# Nanobody replacements against an Aliidiomarina anti-sigma factor antagonist

The target was an anti-sigma factor antagonist from Aliidiomarina, or possibly one domain of it. The site lay across several of its strands and the adjoining loops, a surface that mixes hydrophobic side chains with polar and charged ones.

Target sequence: MSLTTEYANEGKQFIIHVSGRFDFSRVQEFRKSYDGMKESVRQVVIDFRKTEYIDSSGLGMLLNMRKSLGVDGRSYYLINCTASVRKVLDISRFDKLFVID

Starting nanobody (VHH), 122 residues: QVQLQESGGGLVQAGGSLRLSCAVSGSISDIYLVGWYRQAPGKQREFVASIIGRGIIDYRDSVKGRFTISRDNAKNTVYLQMNSLKPEDTAVYYCNARRLRYAGGGRIEEYWGQGTQVTVSS

In silico complex, binder last:
């Protein structure tokens, strides 16, 4: 139930690795994971390799992050989506707001 | 454990091209980032290029437009195509990879190759 975060490319990339369910139970943890993110970040990457479940709360958490961090000079990426997570993202047309890798 | 082996370095005249290869082997399923760094004598190691996931790519500003990072998943190899080389590009080039180990509480492990020398003469 933990998130791992890191910077890459000298602070221009920020990566959040998620394990387990991405739902309402993770709201506070996810919100804290990007508190104080460096202004230099141009690419924000969410790694779903170990996430088998996402629901409407999880989708809302992604939208709130994007709104909070802003889109001026920043791009948002979802990587390593499992089949179940990808299906939810596709149905919800998240490709309009995130690059789904 | 992950092993990285660089190749393709050498001596080239300014304006020339080289292609570096990084063969990745071992426990590679959890690797989410592969990249290139370089270190000139007396200087700190510096970022050159990276791939996150399948295609999230970034470059150091001074090589943008001249260098291209790419990967061949079938060969587990990452390439750095270096065009329009300048004497300032002279360095040992290192392949780098990051792996996330979930069994270790989500620990990030970083691996480095041995390096390959690139020398650009004027």
């Amino acid at each position: 139930m933990s998130l791992t975060t890191e910077y890459a490319n000298e602070g221009k990339q920020f990566i959040i690795h998620v394990s387990g369910r991405f739902d309402f139970s993770r709201v506070q943890e996810f919100r804290k994971s990007y508190d104080g993110m460096k202004e230099s970040v141009r690419q924000v990457v969410i790694d779903f390799r170990k996430t088998e479940y996402i629901d409407s709360s999880g989708l809302g958490m992604l939208l709130n992050m994007r709104k909070s961090l802003g889109v001026d000079g920043r791009s948002y990426y979802l990587i390593n989506c499992t089949a179940s997570v990808r299906k939810v993202l596709d149905i919800s047309r998240f490709d309009k707001l995130f690059v789904i890798d | 454990q992950v092993q990285l082996q660089e190749s393709g370095g050498g001596l080239v005249q300014a304006g020339g091209s080289l292609r570096l290869s990084c063969a990745v082997s071992g426990s590679i399923s959890d690797i989410y980032l592969v990249g290139w760094y370089r270190q000139a004598p007396g200087k700190q190691r510096e970022f050159v290029a990276s791939i996150i996931g399948r295609g999230i790519i970034d470059y150091r500003d001074s090589v943008k437009g001249r260098f291209t990072i790419s990967r061949d998943n079938a060969k587990n190899t990452v390439y750095l195509q270096m065009n329009s080389l300048k004497p300032e590009d002279t360095a040992v080039y290192y392949c780098n990879a990051r792996r996330l180990r979930y069994a270790g509480g989500g620990r990030i492990e970083e691996y480095w190759g041995q390096g390959t020398q690139v020398t650009v003469s004027s």

All structures and binding effects here were computed, not measured, and may be mistaken. Residues are numbered sequentially along each chain, not by an antibody scheme.

In the starting model, the binder's CDR1 reached target Glu6, Ile15, His17 and Arg49. CDR2 covered target Ile15, Val45, Tyr77 and Ile79 and extended to Asp101, while CDR3 ran past target Thr4, Glu6, His17 and Lys50. Each variant was made from, and compared with, the incumbent, the best design up to that point.

## Ile108→Arg

Ile108→Arg, in CDR3, left predicted binding essentially unchanged. The isoleucine had rested against target Thr4 and Glu6, and the arginine kept only the Glu6 contact. A positive side chain might seem a natural partner for that glutamate, but no salt bridge appeared. The starting design remained the incumbent.

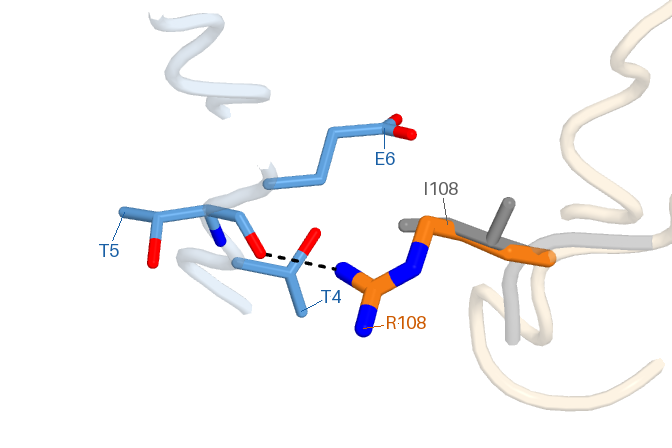
Ile108→Arg beside target Thr4, Thr5 and Glu6, with the old side chain gray, the new one orange and target residues blue. Dashes in these pictures mark polar contacts in a single prediction; the text follows the consensus of the predictions, so the two can differ.

## Asp30→Asn/Ile56→Leu

Predicted binding was reduced by Asp30→Asn/Ile56→Leu. In CDR1, the salt bridge from Asp30 to target Arg49 became a hydrogen bond from a neutral amide. In CDR2, Leu56 still met target Val45 and Tyr77 but lost Ile79.

Elsewhere, binder Tyr32, Ile52 and Tyr102 lost contact with target Ile15, Val45 and Ser19, respectively. Leucine branches farther from the backbone than isoleucine and may have fitted the hydrophobic patch less closely, although the two replacements were not separated. The pair was dropped.

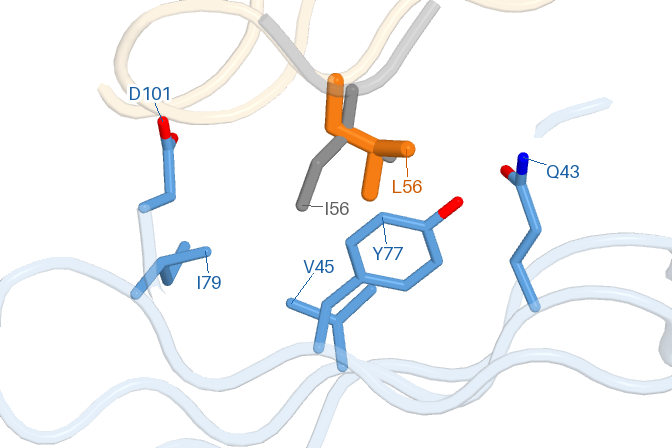
Ile56→Leu with target Gln43, Val45, Tyr77, Ile79 and Asp101.

## Tyr32→Glu/Arg54→Lys

With Tyr32→Glu/Arg54→Lys, predicted affinity decreased sharply, and the binder could not be placed reliably on the target. Tyr32, in CDR1, had hydrogen-bonded to target Glu6 and lain against Ile15 and His17. Arg54, in CDR2, had hydrogen-bonded to target Asp101, despite sitting close to the like charge of target Arg86.

Glutamate would remove the aromatic ring and bring a negative charge near Glu6, while lysine would keep arginine's charge without its broad hydrogen-bonding group. Either could have been responsible, and neither was kept.

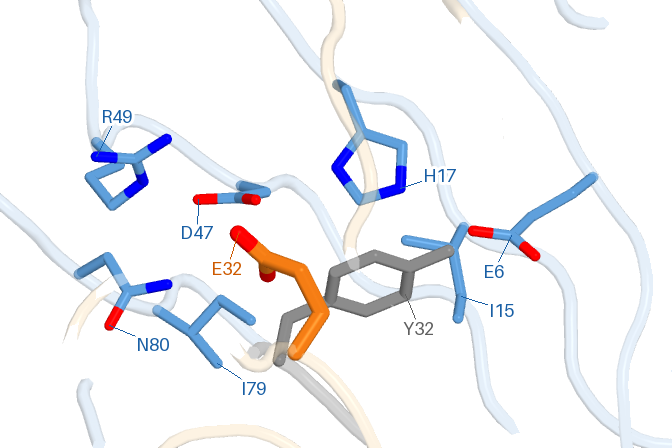
Tyr32→Glu, laid onto the earlier design's pose, with target Glu6, Ile15, His17, Asp47, Arg49, Ile79 and Asn80.

## Tyr32→Trp

Tyr32→Trp alone was predicted to impair binding severely. No dependable model of the complex emerged, so there were no new contacts to compare. Tryptophan is aromatic too, but it is bulkier and lacks the hydroxyl, so it probably could not reproduce tyrosine's fit among target Glu6, Ile15 and His17. Tyr32 stayed.

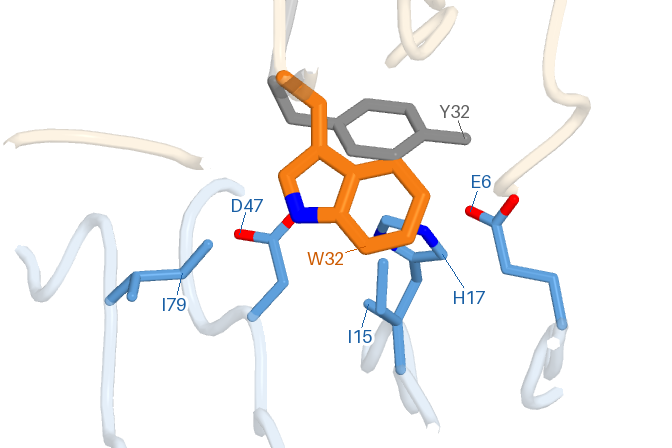
Tyr32→Trp, laid onto the earlier design's pose, with target Glu6, Ile15, His17, Asp47 and Ile79.

## Ile52→Val

Predicted binding was improved by Ile52→Val, in CDR2. Isoleucine had pressed against target Ile15 and Val45, whereas valine only grazed those residues, along with Gln13, Ile79 and Asp101. The gain therefore did not come from more direct contact. One reading is that removing a single carbon let the loop settle more comfortably against the strands. This variant became the incumbent.

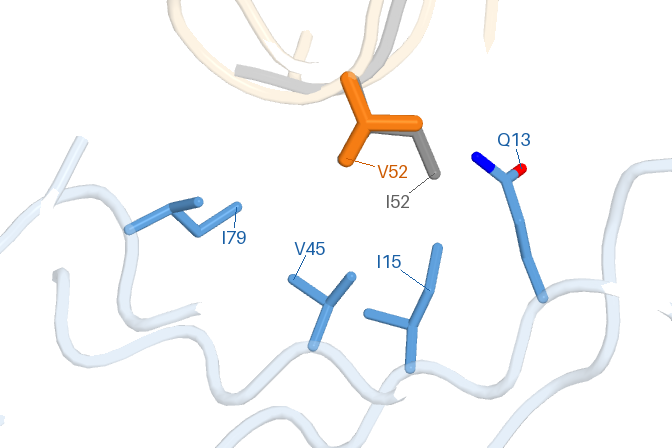
Ile52→Val with target Gln13, Ile15, Val45 and Ile79.

## Ile108→Lys

Ile108→Lys, in CDR3, greatly reduced predicted binding. Lysine kept the contact with target Glu6 and hydrogen-bonded to the backbone of Thr5, but left Thr4. Nearby, binder Gly106 lost its backbone hydrogen bond to target Thr4. A salt bridge from binder Asp61 to target Lys12 and a contact from binder Tyr102 to target Arg49 did not compensate.

Charge alone is an unlikely cause, since arginine had been tolerated here, albeit before Val52 was introduced. A disturbance around Gly106 is plausible, but the contacts do not fully explain so large a loss. Ile108 was retained.

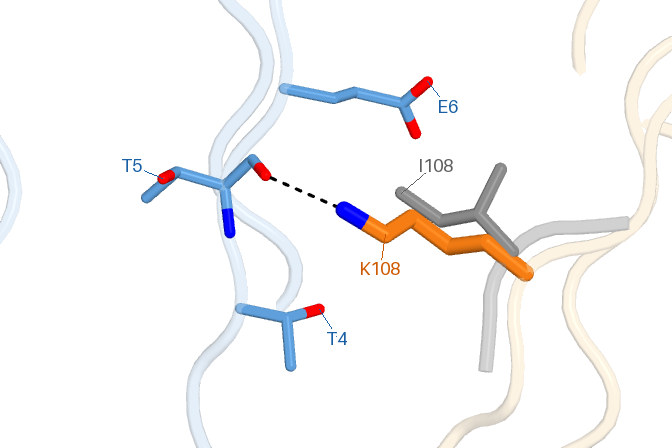
Ile108→Lys with target Thr4, Thr5 and Glu6.

## Asp30→Asn/Asp58→Asn

Predicted affinity increased with Asp30→Asn/Asp58→Asn. In CDR1, Asn30 again traded the salt bridge to target Arg49 for a hydrogen bond. In CDR2, position 58 switched its hydrogen bond from target Asn9 to Gln43. Binder Tyr102 also shifted, leaving target Ser19 and meeting Arg49.

Neutral amides can both donate and accept hydrogen bonds and cost less to shield from water than carboxylates, which may have helped. Asn30 had now appeared in both a losing and a winning pair, so its own effect remained unknown. Both replacements were carried forward alongside Val52.

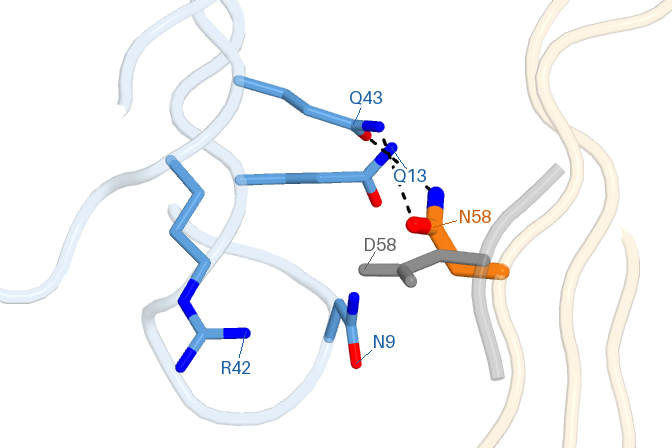
Asp58→Asn with target Asn9, Gln13, Arg42 and Gln43.

## Val52→Ile

Val52→Ile, which restored the original CDR2 residue, caused a large fall in predicted affinity. Valine's glancing contacts gave way to firmer contact with target Ile15, and binder Arg54 came to rest against target Asp101. Those additions do not account for a loss, but the result agreed with the earlier comparison: the smaller side chain was preferred in both backgrounds, perhaps because space was tight. The incumbent kept Val52.

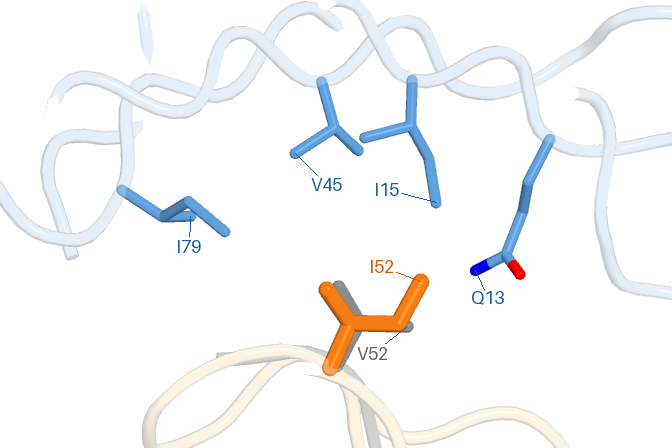
Val52→Ile with target Gln13, Ile15, Val45 and Ile79.

## Arg54→Asn

Arg54→Asn, in CDR2, was predicted to impair binding heavily and left the binder's placement uncertain. In the incumbent, Arg54 hydrogen-bonded to target Asp101 through its backbone, which asparagine could in principle also do. The arginine side chain may have supported the loop's shape or supplied a favorable charge near this acidic last residue of the target chain. The replacement was discarded.

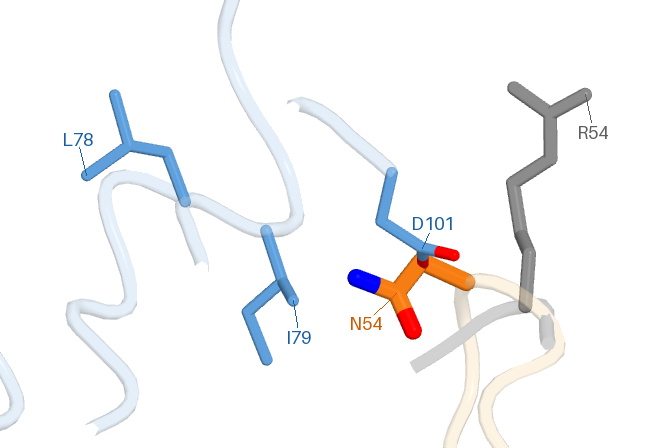
Arg54→Asn, laid onto the earlier design's pose, with target Leu78, Ile79 and Asp101.

## Gly53→Ala

Predicted binding was much reduced by Gly53→Ala, and no trustworthy arrangement of the complex was found. This CDR2 glycine had only brushed target Ile79 and Asp101. Even a methyl group may have crowded that close approach, or the loop may have needed backbone angles that glycine adopts most easily. Gly53 was kept.

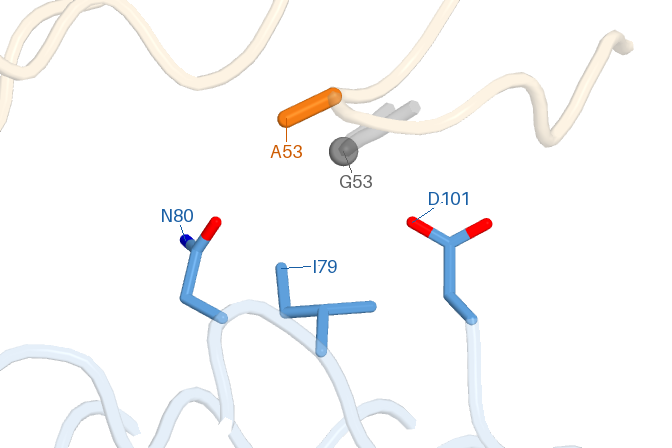
Gly53→Ala, laid onto the earlier design's pose, with target Ile79, Asn80 and Asp101.

## Gly106→Ile

Gly106→Ile, in CDR3, was predicted to improve binding. Glycine had offered a backbone hydrogen bond to target Thr4. Isoleucine gave up that bond but lay against target Ser2, Thr4, His17 and Val18, and binder Ile108 gained a contact with target His17.

The branched hydrophobic side chain appeared to fill vacant space across neighboring strands, and it may also have stiffened a glycine-rich stretch of the loop. Ile106 joined Asn30, Val52 and Asn58 in the incumbent.

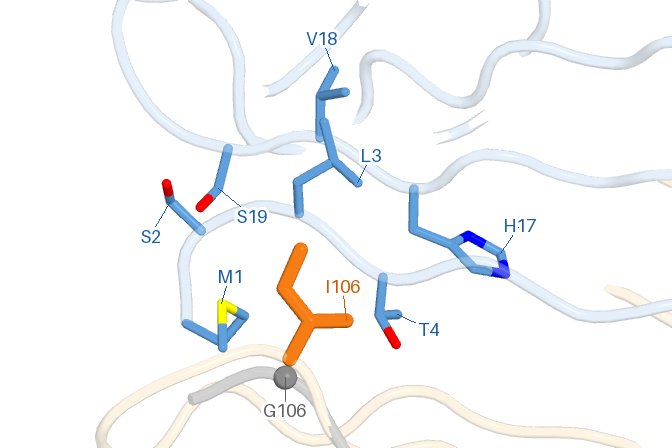
Gly106→Ile with target Met1, Ser2, Leu3, Thr4, His17, Val18 and Ser19.

## Ile56→Pro

Ile56→Pro lowered predicted affinity steeply, leaving no reliable binding orientation. Ile56 had covered target Val45 and Tyr77 from CDR2. Proline has less reach, restricts the backbone and lacks an amide hydrogen, so it could have both uncovered the patch and distorted the loop. It was not adopted.

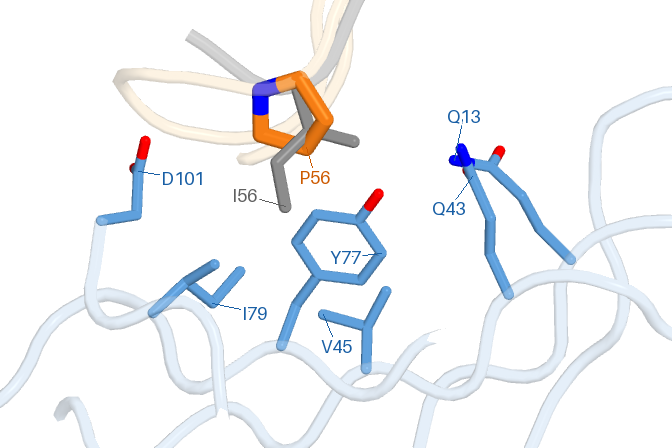
Ile56→Pro, laid onto the earlier design's pose, with target Gln13, Gln43, Val45, Tyr77, Ile79 and Asp101.

## Ile106→Val

Predicted affinity decreased with Ile106→Val, in CDR3. Valine kept target Ser2 and Thr4 and recovered the backbone hydrogen bond to Thr4, but no longer reached His17 or Val18. Together with the glycine comparison, this suggested that spanning the strands was worth more than that bond. The same shortening that had helped at binder position 52 was unfavorable here, and Ile106 stayed.

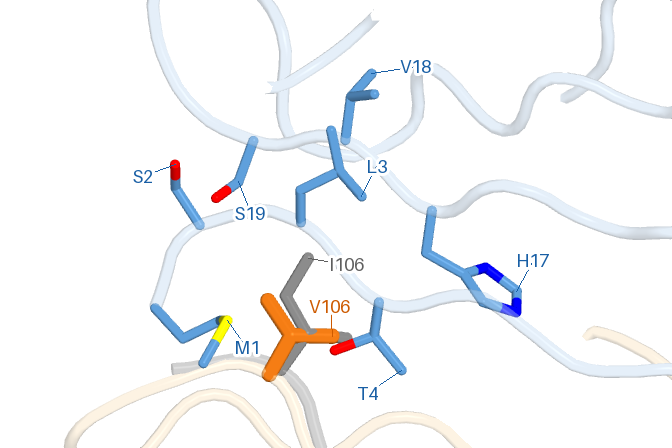
Ile106→Val with target Met1, Ser2, Leu3, Thr4, His17, Val18 and Ser19.

## Gly53→Tyr

For Gly53→Tyr, in CDR2, predicted binding was drastically reduced, and the complex could not be modelled with confidence. A large ring had replaced a residue that only skimmed target Ile79 and Asp101. As with alanine, lack of room or a strained backbone was the likely cause, and the incumbent stood.

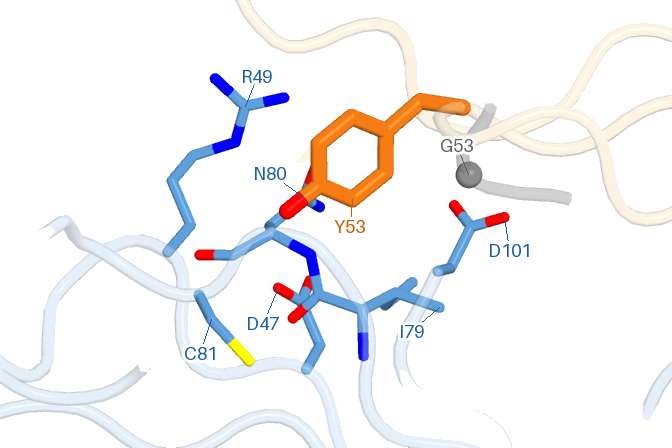
Gly53→Tyr, laid onto the earlier design's pose, with target Asp47, Arg49, Ile79, Asn80, Cys81 and Asp101.

## Leu100→Val/Gly104→Asp

The CDR3 pair Leu100→Val/Gly104→Asp made no appreciable difference to predicted binding. Leu100 had leaned on target His17, whereas valine only lightly touched target Asp47. Position 104 had no lasting target contact as either glycine or aspartate, and binder Ile106 picked up target Leu3. This part of the loop seemed tolerant, although opposing effects could have cancelled. Neither replacement was carried forward.

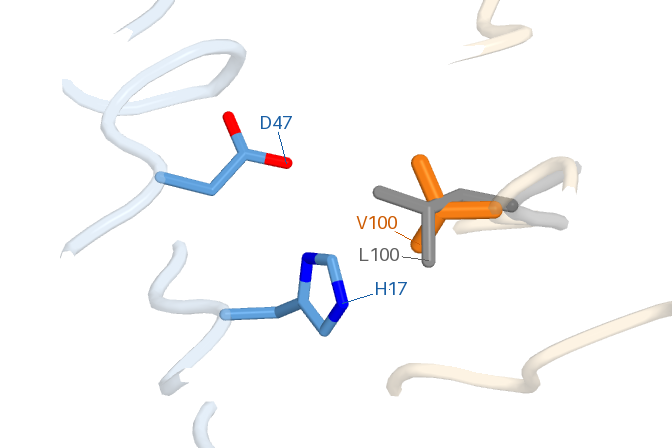
Leu100→Val with target His17 and Asp47.

## Tyr32→Phe/Asn58→Thr

Tyr32→Phe/Asn58→Thr was predicted to impair binding substantially. In CDR1, phenylalanine preserved the ring's contacts with target Glu6 and His17 but could not hydrogen-bond to Glu6. In CDR2, Thr58 bonded to target Asn9 instead of Gln43, returning to the partner Asp58 had used.

The loss fitted a role for the tyrosine hydroxyl, for the Gln43 bond, or for both, and this variant could not distinguish them. Tyr32 and Asn58 remained.

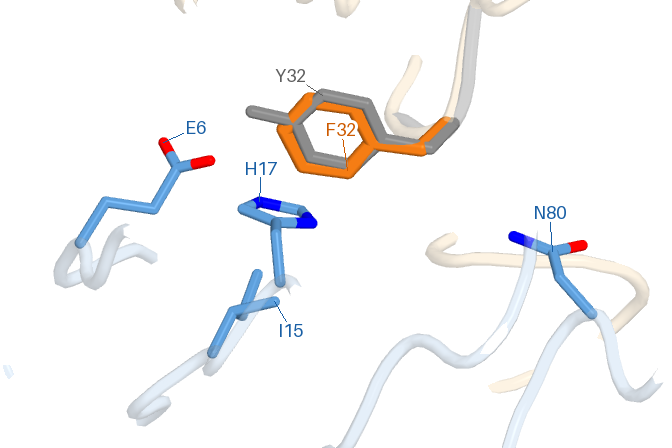
Tyr32→Phe with target Glu6, Ile15, His17 and Asn80.

## Gly53→Leu/Arg54→Gln

Gly53→Leu/Arg54→Gln, in CDR2, brought a major decrease in predicted affinity, with no credible placement of the binder. Leucine added bulk where glycine had skirted target Ile79 and Asp101, and glutamine removed the positive side chain that had lain against Asp101. Single replacements at each position had already fared badly, so either could have sufficed. Both were rejected.

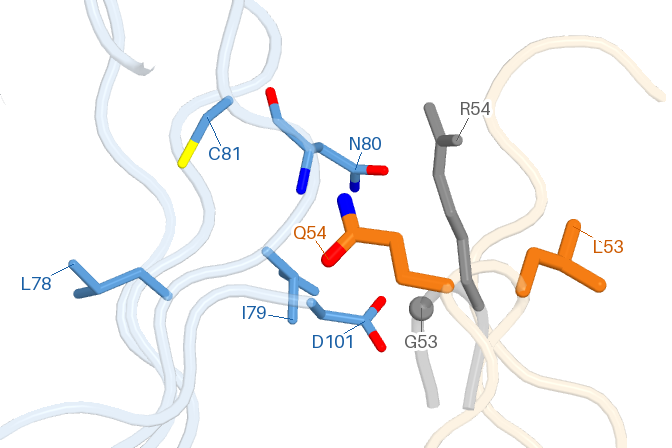
Gly53→Leu/Arg54→Gln, laid onto the earlier design's pose, with target Leu78, Ile79, Asn80, Cys81 and Asp101.

## The resulting design

The best design overall carried Asp30→Asn/Ile52→Val/Asp58→Asn/Gly106→Ile. Its predicted binding was greatly improved over the start, and its interface was modelled with confidence.

Final sequence: QVQLQESGGGLVQAGGSLRLSCAVSGSISNIYLVGWYRQAPGKQREFVASIVGRGIINYRDSVKGRFTISRDNAKNTVYLQMNSLKPEDTAVYYCNARRLRYAGGIRIEEYWGQGTQVTVSS

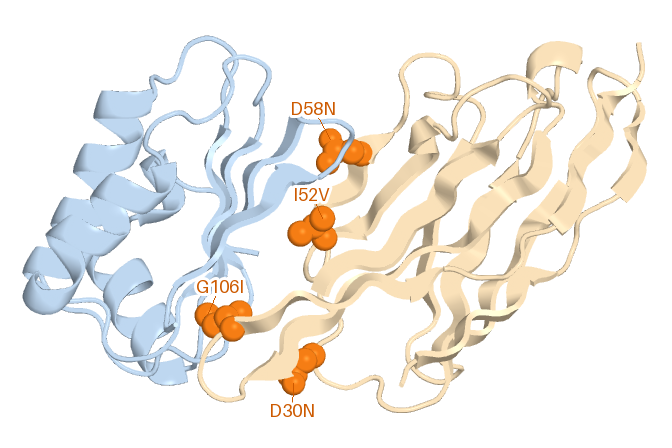
The whole final complex, with the target pale blue, the binder pale orange and the side chains that differ from the start as orange spheres.

## What this target wants from a binder

In CDR2, the predictions favored a small valine at position 52, glycine at 53, arginine at 54 beside target Asp101, and isoleucine at 56 over target Val45 and Tyr77. In CDR1, they favored tyrosine at 32, with its ring against target His17 and a hydrogen bond to Glu6. Asparagines at binder positions 30 and 58, facing target Arg49 and Gln43, were supported only as a pair.

In CDR3, they favored a hydrophobic side chain at 106 long enough to reach from target Ser2 and Thr4 to His17 and Val18, with Ile108 alongside. Binder Arg98, salt-bridged to target Glu6, binder Phe47, against target Asn9 and Glu10, and binder Tyr102, against target Arg49 and Lys50, also formed part of the interface but were never replaced.

The predictions argued against any side chain at binder position 53, isoleucine at 52, asparagine at 54, proline at 56, tryptophan at 32, lysine at 108 and shortening at 106. Overall, they favored a compact CDR2 and added hydrophobic bulk only where CDR3 had room for it.